The binding site on this target, a PIN domain nuclease from a Cytophagales toxin-antitoxin system, poses a problem of mixed chemistry. Its largely helical surface sets proline, methionine and tyrosine among acidic and basic side chains, so a binder has to cover nonpolar groups while leaving nearby charges paired or solvated.

Target sequence: MKGYLLDAHIFLNAYSKPEKISRKITRIIMGSSPKYISAISLIEIAQLFETKPKEIKATAPLSTFIDQALSDLQVQVLAITTDHAQRFYEIQLVEEHRDPFDRIIIAQAASTGFTVLSDDRKFAHYPISLLSNRD

Starting minibinder, 67 residues: SELKEFLEVLKEVLPGRPYSLYRLYYHYVPNGDDDDEDEDDDEDDPEFNEMARIARRAFREWREKNQ

Co-folded model of the target and the binder:
Amino acid sequence: MKGYLLDAHIFLNAYSKPEKISRKITRIIMGSSPKYISAISLIEIAQLFETKPKEIKATAPLSTFIDQALSDLQVQVLAITTDHAQRFYEIQLVEEHRDPFDRIIIAQAASTGFTVLSDDRKFAHYPISLLSNRD
Amino acid sequence: SELKEFLEVLKEVLPGRPYSLYRLYYHYVPNGDDDDEDEDDDEDDPEFNEMARIARRAFREWREKNQ
């Protein structure tokens, strides 16, 4: 079944800076296919809120901002399950791909078969479906 | 203020949508080619396609009024 897993940056840009989103990804976000963001990406957003507040353009508390973005974009939170933990454990990372957020996203994409929406080219090295703003 | 004016037009022709989706429509419609039929998705969404047509028409009419 088709479904999409947005990384934190695609999610934030769709909500706050839509000019940075390609037409193809915009169609997906505005369309009827199920859309998800990893629970771990919410933690990444919290870190961006703390370390780069100007980039987020936060005008409300973190929880209000996230809830509004989820509601507006019709994005569901994808919880981390035991199957995702198993896949995380089994993943062979390529090169020096040490970002723990990326590893969880890869595990979830492999488990669900969802297409990852991300501009991070490192995802292309894994056996998962990927679509970027350049595609 | 032009963005705000157009977003009010979109709310009339495509009611019941959150504000951030109207901003995506605003960016989707004018930044695409006139011949944007080159999008070939296996998952054709007729509801989205119809709403996109409505938004494109509204944008063209609004732009003509505000030349």

All structures and outcomes here are computed predictions, and none is confirmed by experiment. Target residues are always identified as such; all others belong to the binder.

The starting design presents its second helix to the site through Ser20, Arg23, Leu24, Tyr25, His27 and Tyr28. An acidic loop follows, and then the third helix contributes Phe48 and Asn49. Each variant is made from the best design so far and compared with it.

## Variant 1: S20R/D41E

With S20R/D41E, the modelled interface deteriorates. Ser20 originally rests against target Tyr15 and hydrogen-bonds to target Asp72, while Asp41 forms a salt bridge with target Arg27. The variant cannot be placed reliably, so its contacts are unknown. Arginine may be too long for the serine's position despite the nearby acid. The starting design stays.

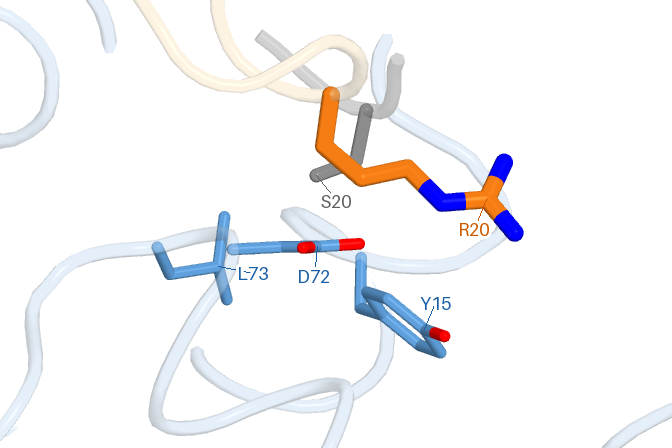
S20R beside target Tyr15 and Asp72, with the old side chain gray, the new one orange and target residues blue. In every panel, a dashed line is a polar contact in that particular model; the text follows the consensus of the predictions, so the two can differ.

## Variant 2: E12R/N31R

E12R/N31R is predicted to be advantageous. Position 12, in the first helix, has no lasting target contact before or after, and Arg31 gives up the faint contact of Asn31 with target Arg23. The binder becomes less negative, but the contacts do not explain the gain. Both substitutions are carried forward.

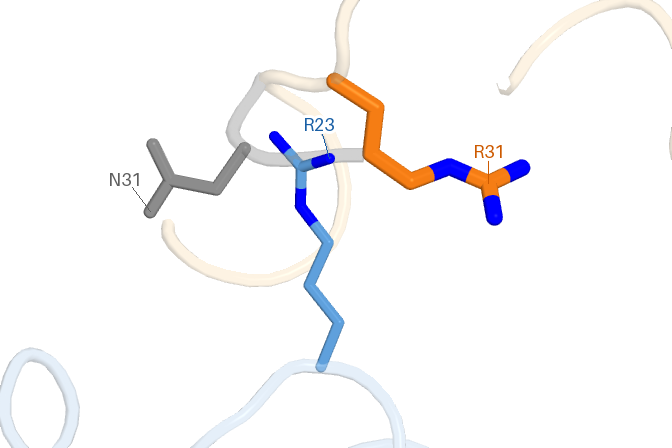
N31R near target Arg23, with the old binder superimposed on the new pose.

## Variant 3: H27Y/D41E

H27Y/D41E is predicted to be tolerated, with essentially no change. Tyr27 lies against target Pro18 and Glu19 as histidine does, suggesting that either ring fits. Either acid at position 41 only grazes target Arg27 in this background. The pair is not adopted.

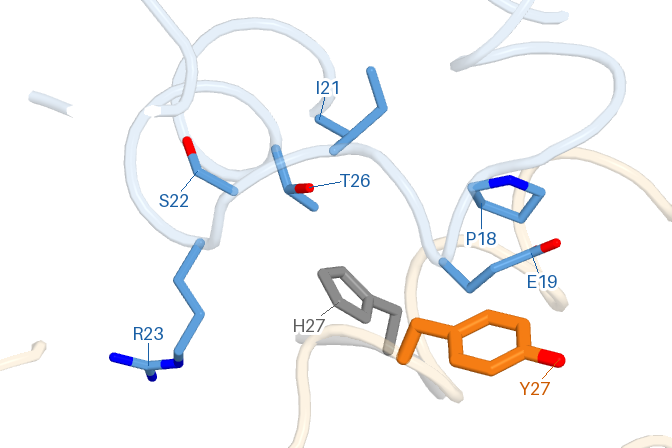
H27Y alongside target Pro18, Glu19 and Arg23.

## Variant 4: Y28N/R31A/F48S

After Y28N/R31A/F48S, the modelled interface deteriorates. Tyr28 normally covers target Thr26 and Arg27 and hydrogen-bonds to the latter, Phe48 covers target Arg27 and Met30, and Arg31 has no regular partner. No dependable pose emerges. Small polar side chains probably cannot replace the broad aromatic surfaces, and the variant is dropped.

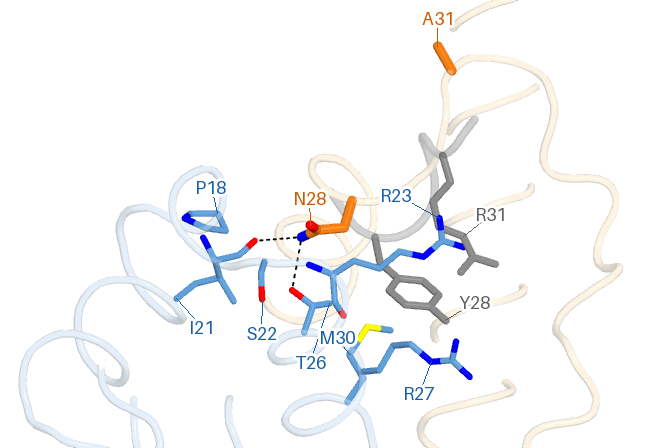
Y28N and R31A with target Arg23, Thr26 and Arg27.

## Variant 5: E43Q/N49E

E43Q/N49E is predicted to be damaging and is set aside. Glu43, in the loop, has no persistent contact, whereas Asn49 hydrogen-bonds to target Arg27. Glutamate might seem a natural partner for that arginine, but the variant's placement is too uncertain to show such a pairing. Reach and geometry may matter as much as charge.

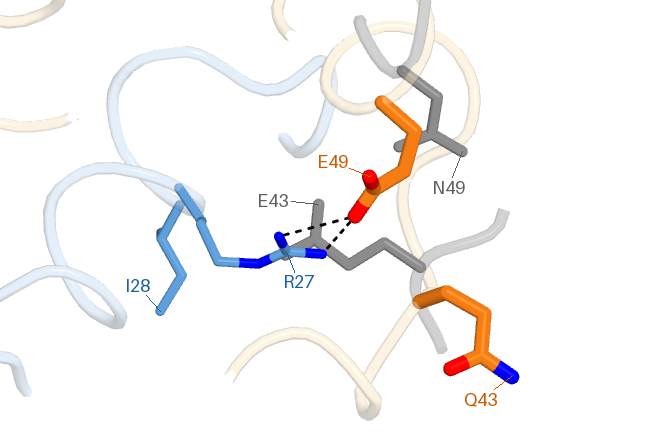
E43Q and N49E near target Arg27 and Ile28.

## Variant 6: S20N/L24Q/F48E

With S20N/L24Q/F48E, the modelled interface deteriorates sharply, leaving no trustworthy pose. In the best design so far, Leu24 sits against target Pro18, Thr26 and Met30, and Phe48 shares that methionine. Polar replacements would be costly to bury there, and asparagine may disturb the bond from position 20 to target Asp72. None is kept.

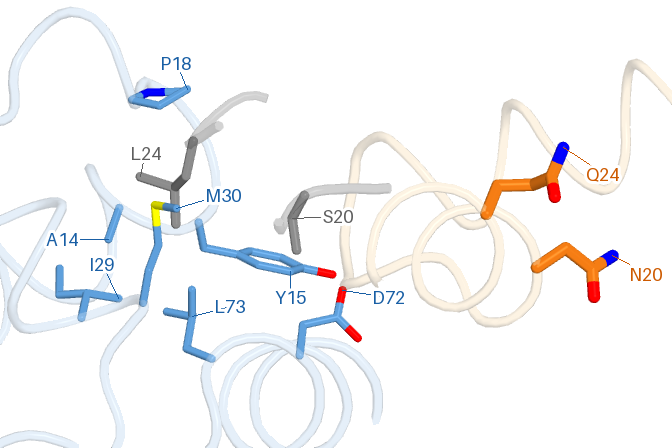
L24Q and S20N, overlaid on the earlier pose, with target Tyr15, Pro18, Met30 and Asp72.

## Variant 7: R31Y/D35N

The pair R31Y/D35N is predicted to be damaging. Neither Arg31 nor the loop residue Asp35 engages the target consistently, and the variant has no well-defined placement, so contacts offer no explanation. Both residues stay as they are.

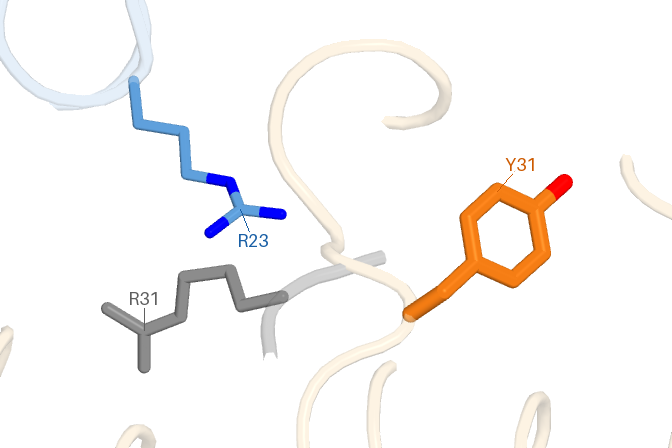
R31Y near target Arg23, with the variant fitted onto the earlier pose.

## Variant 8: R23T/Y25Q

R23T/Y25Q is predicted to be severely damaging and is discarded. Binder Arg23 hydrogen-bonds to the backbone of target Ser16 and lies along target Pro18, while Tyr25 meets target Met30. The new contacts are unresolved, but threonine is probably too short to reach that backbone, and glutamine offers methionine less nonpolar surface.

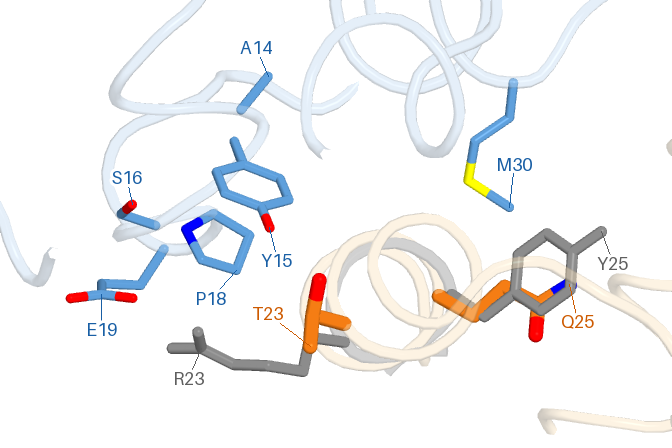
R23T and Y25Q with target Ser16, Pro18 and Met30.

## Variant 9: R23A/F48G

Under R23A/F48G, the modelled interface deteriorates greatly, and the binder cannot be positioned with confidence. Alanine lacks the group that bonds to target Ser16, and glycine has no side chain to lay against target Arg27 and Met30. Glycine may also loosen the third helix. Either loss could account for the result, and neither substitution is retained.

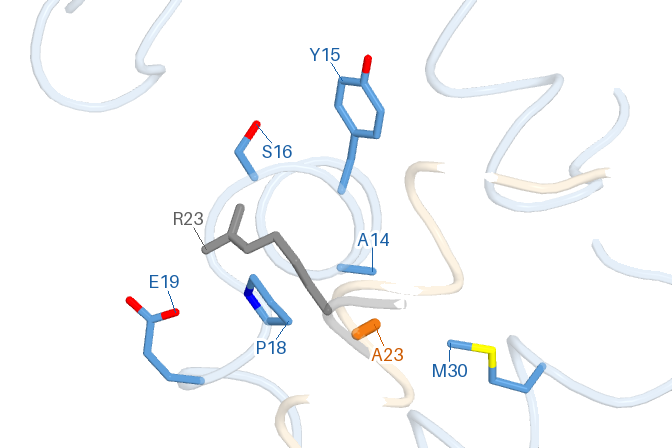
R23A facing target Ser16, Pro18 and Glu19.

## Variant 10: S20L/D35N

S20L/D35N is predicted to be strongly damaging and is left behind. No reliable pose results, but leucine's side chain cannot reproduce the hydrogen bond from Ser20 to target Asp72, and it may crowd target Tyr15. Asp35 has no stable contact, yet D35N also appears in variant 7 and may share the blame.

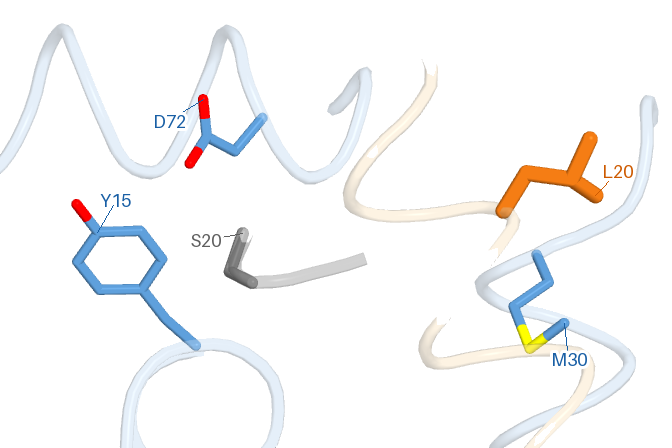
S20L, superimposed on the earlier pose, beside target Tyr15 and Asp72.

## Variant 11: R23F/Y28H

When R23F/Y28H is introduced, the modelled interface deteriorates steeply, and the pose becomes uncertain. Phenylalanine offers bulk but cannot donate the arginine's hydrogen bond to target Ser16. Histidine, shorter than tyrosine, may not match its packing and bonding around target Thr26 and Arg27. The best design so far is unchanged.

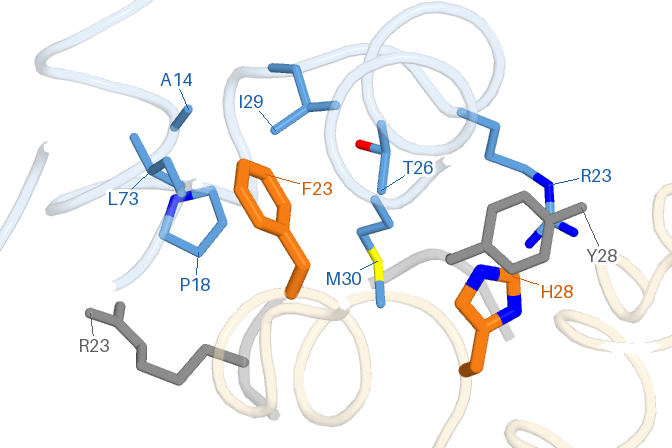
R23F and Y28H with target Pro18, Arg23 and Thr26.

## Variant 12: S20R/L24Q

S20R/L24Q is predicted to be highly damaging and is rejected. It enlarges the serine beside target Tyr15 and Asp72 and puts an amide where leucine meets target Pro18, Thr26 and Met30. Without a credible pose, the preference for a small residue at 20 and a nonpolar one at 24 remains an inference, consistent with variant 6.

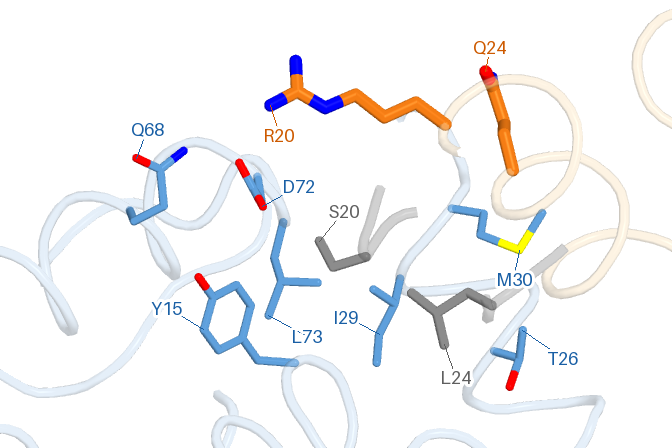
L24Q and S20R, placed on the earlier pose, with target Tyr15, Thr26, Met30 and Asp72.

## Variant 13: L21F/Y28F/R31E

With L21F/Y28F/R31E, the modelled interface deteriorates. Beforehand, Leu21 only brushes target Met30, Arg31 has no settled partner, and Tyr28 hydrogen-bonds to target Arg27. Removing the tyrosine hydroxyl may matter, but so may the added bulk or the charge reversal, and the pose is too doubtful to decide. Nothing is carried forward.

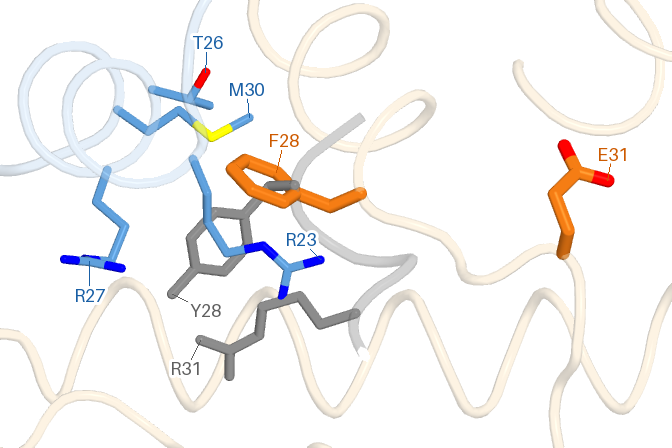
Y28F and R31E near target Arg23, Thr26 and Arg27.

## Variant 14: H27Y/P30K

With H27Y/P30K, the modelled interface improves greatly. Tyr27 keeps the contacts with target Pro18 and Glu19. Pro30 skims target Arg23, whereas Lys30 makes no lasting contact. Nearby, Arg31 now lies against target Glu19 and bonds to its backbone, and Tyr28 gains target Met30 while losing its hydrogen bond to target Arg27.

Replacing proline may let the end of the second helix settle differently. That would fit the unchanged result for H27Y/D41E, although neither substitution is tested alone. Both are kept.

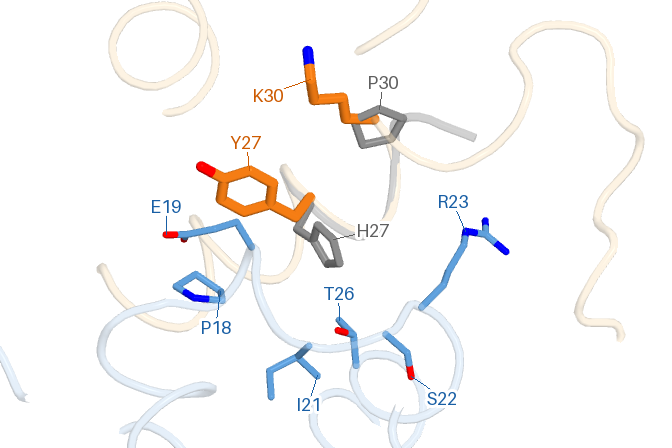
H27Y and P30K beside target Pro18, Glu19 and Arg23.

## Variant 15: R23Y/F48M

R23Y/F48M is predicted to be very damaging and is not taken up. Binder Arg23 by now adds a salt bridge with target Glu19 to its contacts with target Ser16 and Pro18, and Phe48 touches target Arg27, Met30 and Gly31. The variant's arrangement is unclear, but tyrosine cannot supply the charge, and flexible methionine may replace a flat ring poorly.

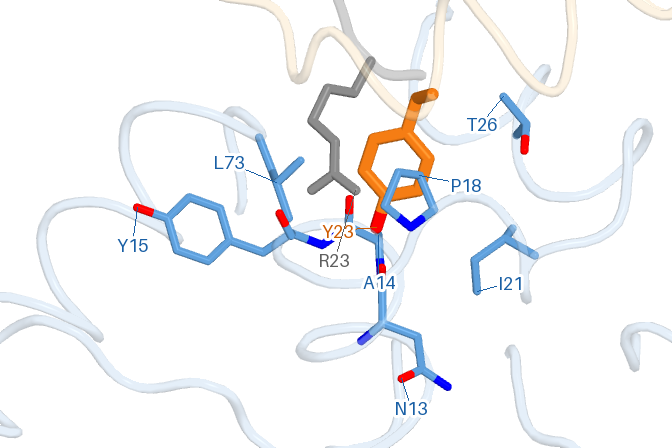
R23Y, overlaid on the earlier pose, near target Tyr15, Pro18 and Ile21.

## Variant 16: Y25I/R31V

Y25I/R31V is predicted to be advantageous. Ile25 preserves the contact with target Met30. Val31 rests against target Arg23, giving up the arginine's hydrogen bonds to the backbone of target Glu19 and Ile21. Leu24 gains target Ile21, while Tyr28, Asp45 and Phe48 lose packing with target Met30, Ser32 and Gly31, respectively. Compact nonpolar side chains may fit more closely, though these mixed changes give no clear cause. This becomes the best design so far.

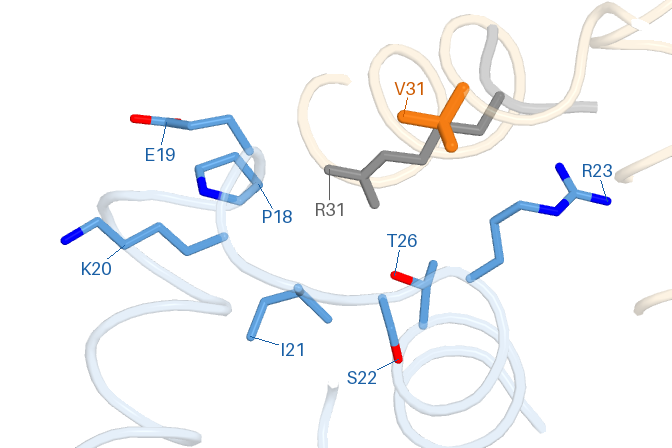
R31V with target Glu19, Ile21 and Arg23.

## Variant 17: L21G/L24R

Following L21G/L24R, the modelled interface deteriorates. Gly21 loses the leucine's contact with target Met30 and scarcely reaches target Asp72. Arg24 forms a salt bridge with that aspartate, bonds to the backbone of target Ala14 and touches target Pro18, Met30 and Leu73, but leaves target Ile21 and Thr26. The new polar bonds may not repay the lost packing, the burial of a charge and the presence of glycine in a helix. Both leucines stay.

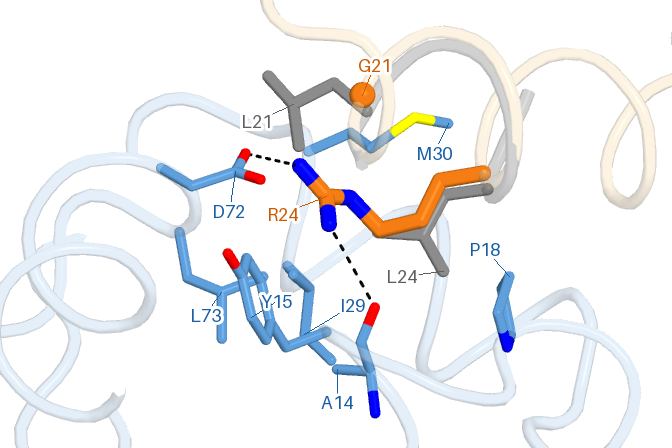
L24R and L21G among target Ala14, Met30, Asp72 and Leu73.

## Variant 18: L24I/Y28G/E39D

L24I/Y28G/E39D is predicted to be severely damaging. Ile24 keeps the leucine's partners except target Ile21, and Asp39 loses only a marginal contact with target Arg27. Gly28 loses all of the tyrosine's packing on target Arg23, Thr26 and Arg27, along with its hydrogen bonds to those arginines. Y28G is therefore the likeliest cause, though it is not isolated. The variant is dropped.

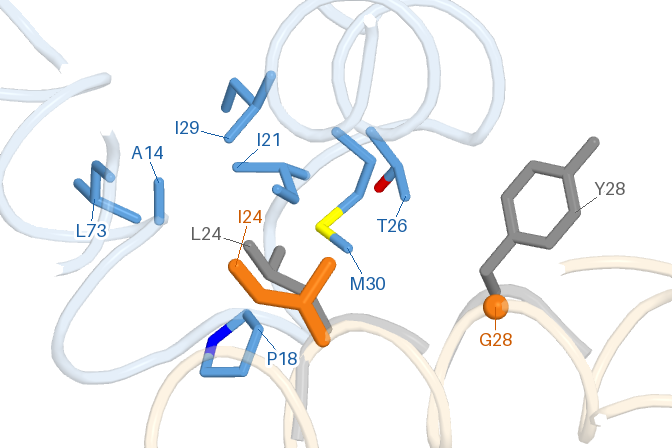
L24I and Y28G with target Pro18, Ile21, Thr26 and Met30.

## Variant 19: L3E/L21Q/K65A

With L3E/L21Q/K65A, the modelled interface improves. Gln21 still touches target Met30 and adds a hydrogen bond to the backbone of target Asp72, plausibly because glutamine combines a nonpolar stem with a polar tip. Positions 3 and 65 make no sustained contact in either form, though they could act indirectly. Binder Arg23 regains its salt bridge with target Glu19, while Tyr28 and Met51 lose packing with target Arg27 and Met30, respectively. All three substitutions are kept.

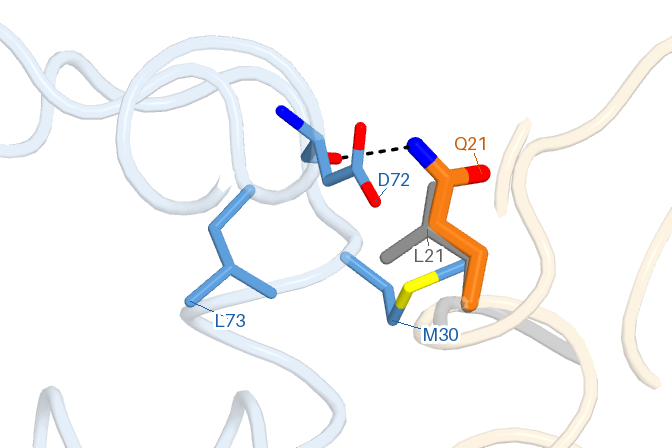
L21Q beside target Met30, Asp72 and Leu73.

## The resulting design

Variant 19 is the best overall, carrying L3E/E12R/L21Q/Y25I/H27Y/P30K/N31V/K65A relative to the start. Its modelled interface is greatly improved and is predicted with confidence.

Final sequence: SEEKEFLEVLKRVLPGRPYSQYRLIYYYVKVGDDDDEDEDDDEDDPEFNEMARIARRAFREWREANQ

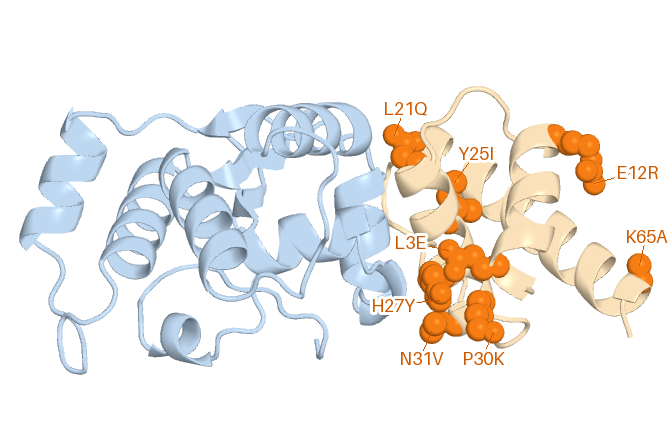
The final complex, with the target pale blue, the binder pale orange and side chains that differ from the start as orange spheres.

## What the target wants

The predictions favor a helix that covers target Pro18, Thr26 and Met30 and makes polar bonds around them. Leu24 supplies nonpolar packing, supported by aromatic Tyr28 and Phe48. Small, polar Ser20 bonds to target Asp72, and the long, cationic binder Arg23 reaches target Ser16 and Glu19. In the final model, Asn49 and Asp40 pair with target Arg27, Glu37 with target Arg23, and Asp45 with target Ser32.

Around these positions, the favored combination has glutamine at 21, compact nonpolar residues at 25 and 31, a ring at 27 and lysine in place of proline at 30. Because substitutions always come in groups, each preference is an inference. On that basis, the predictions argue against enlarging Ser20, replacing binder Arg23 with a neutral residue, making position 24 polar or charged, and stripping the rings from positions 28 and 48.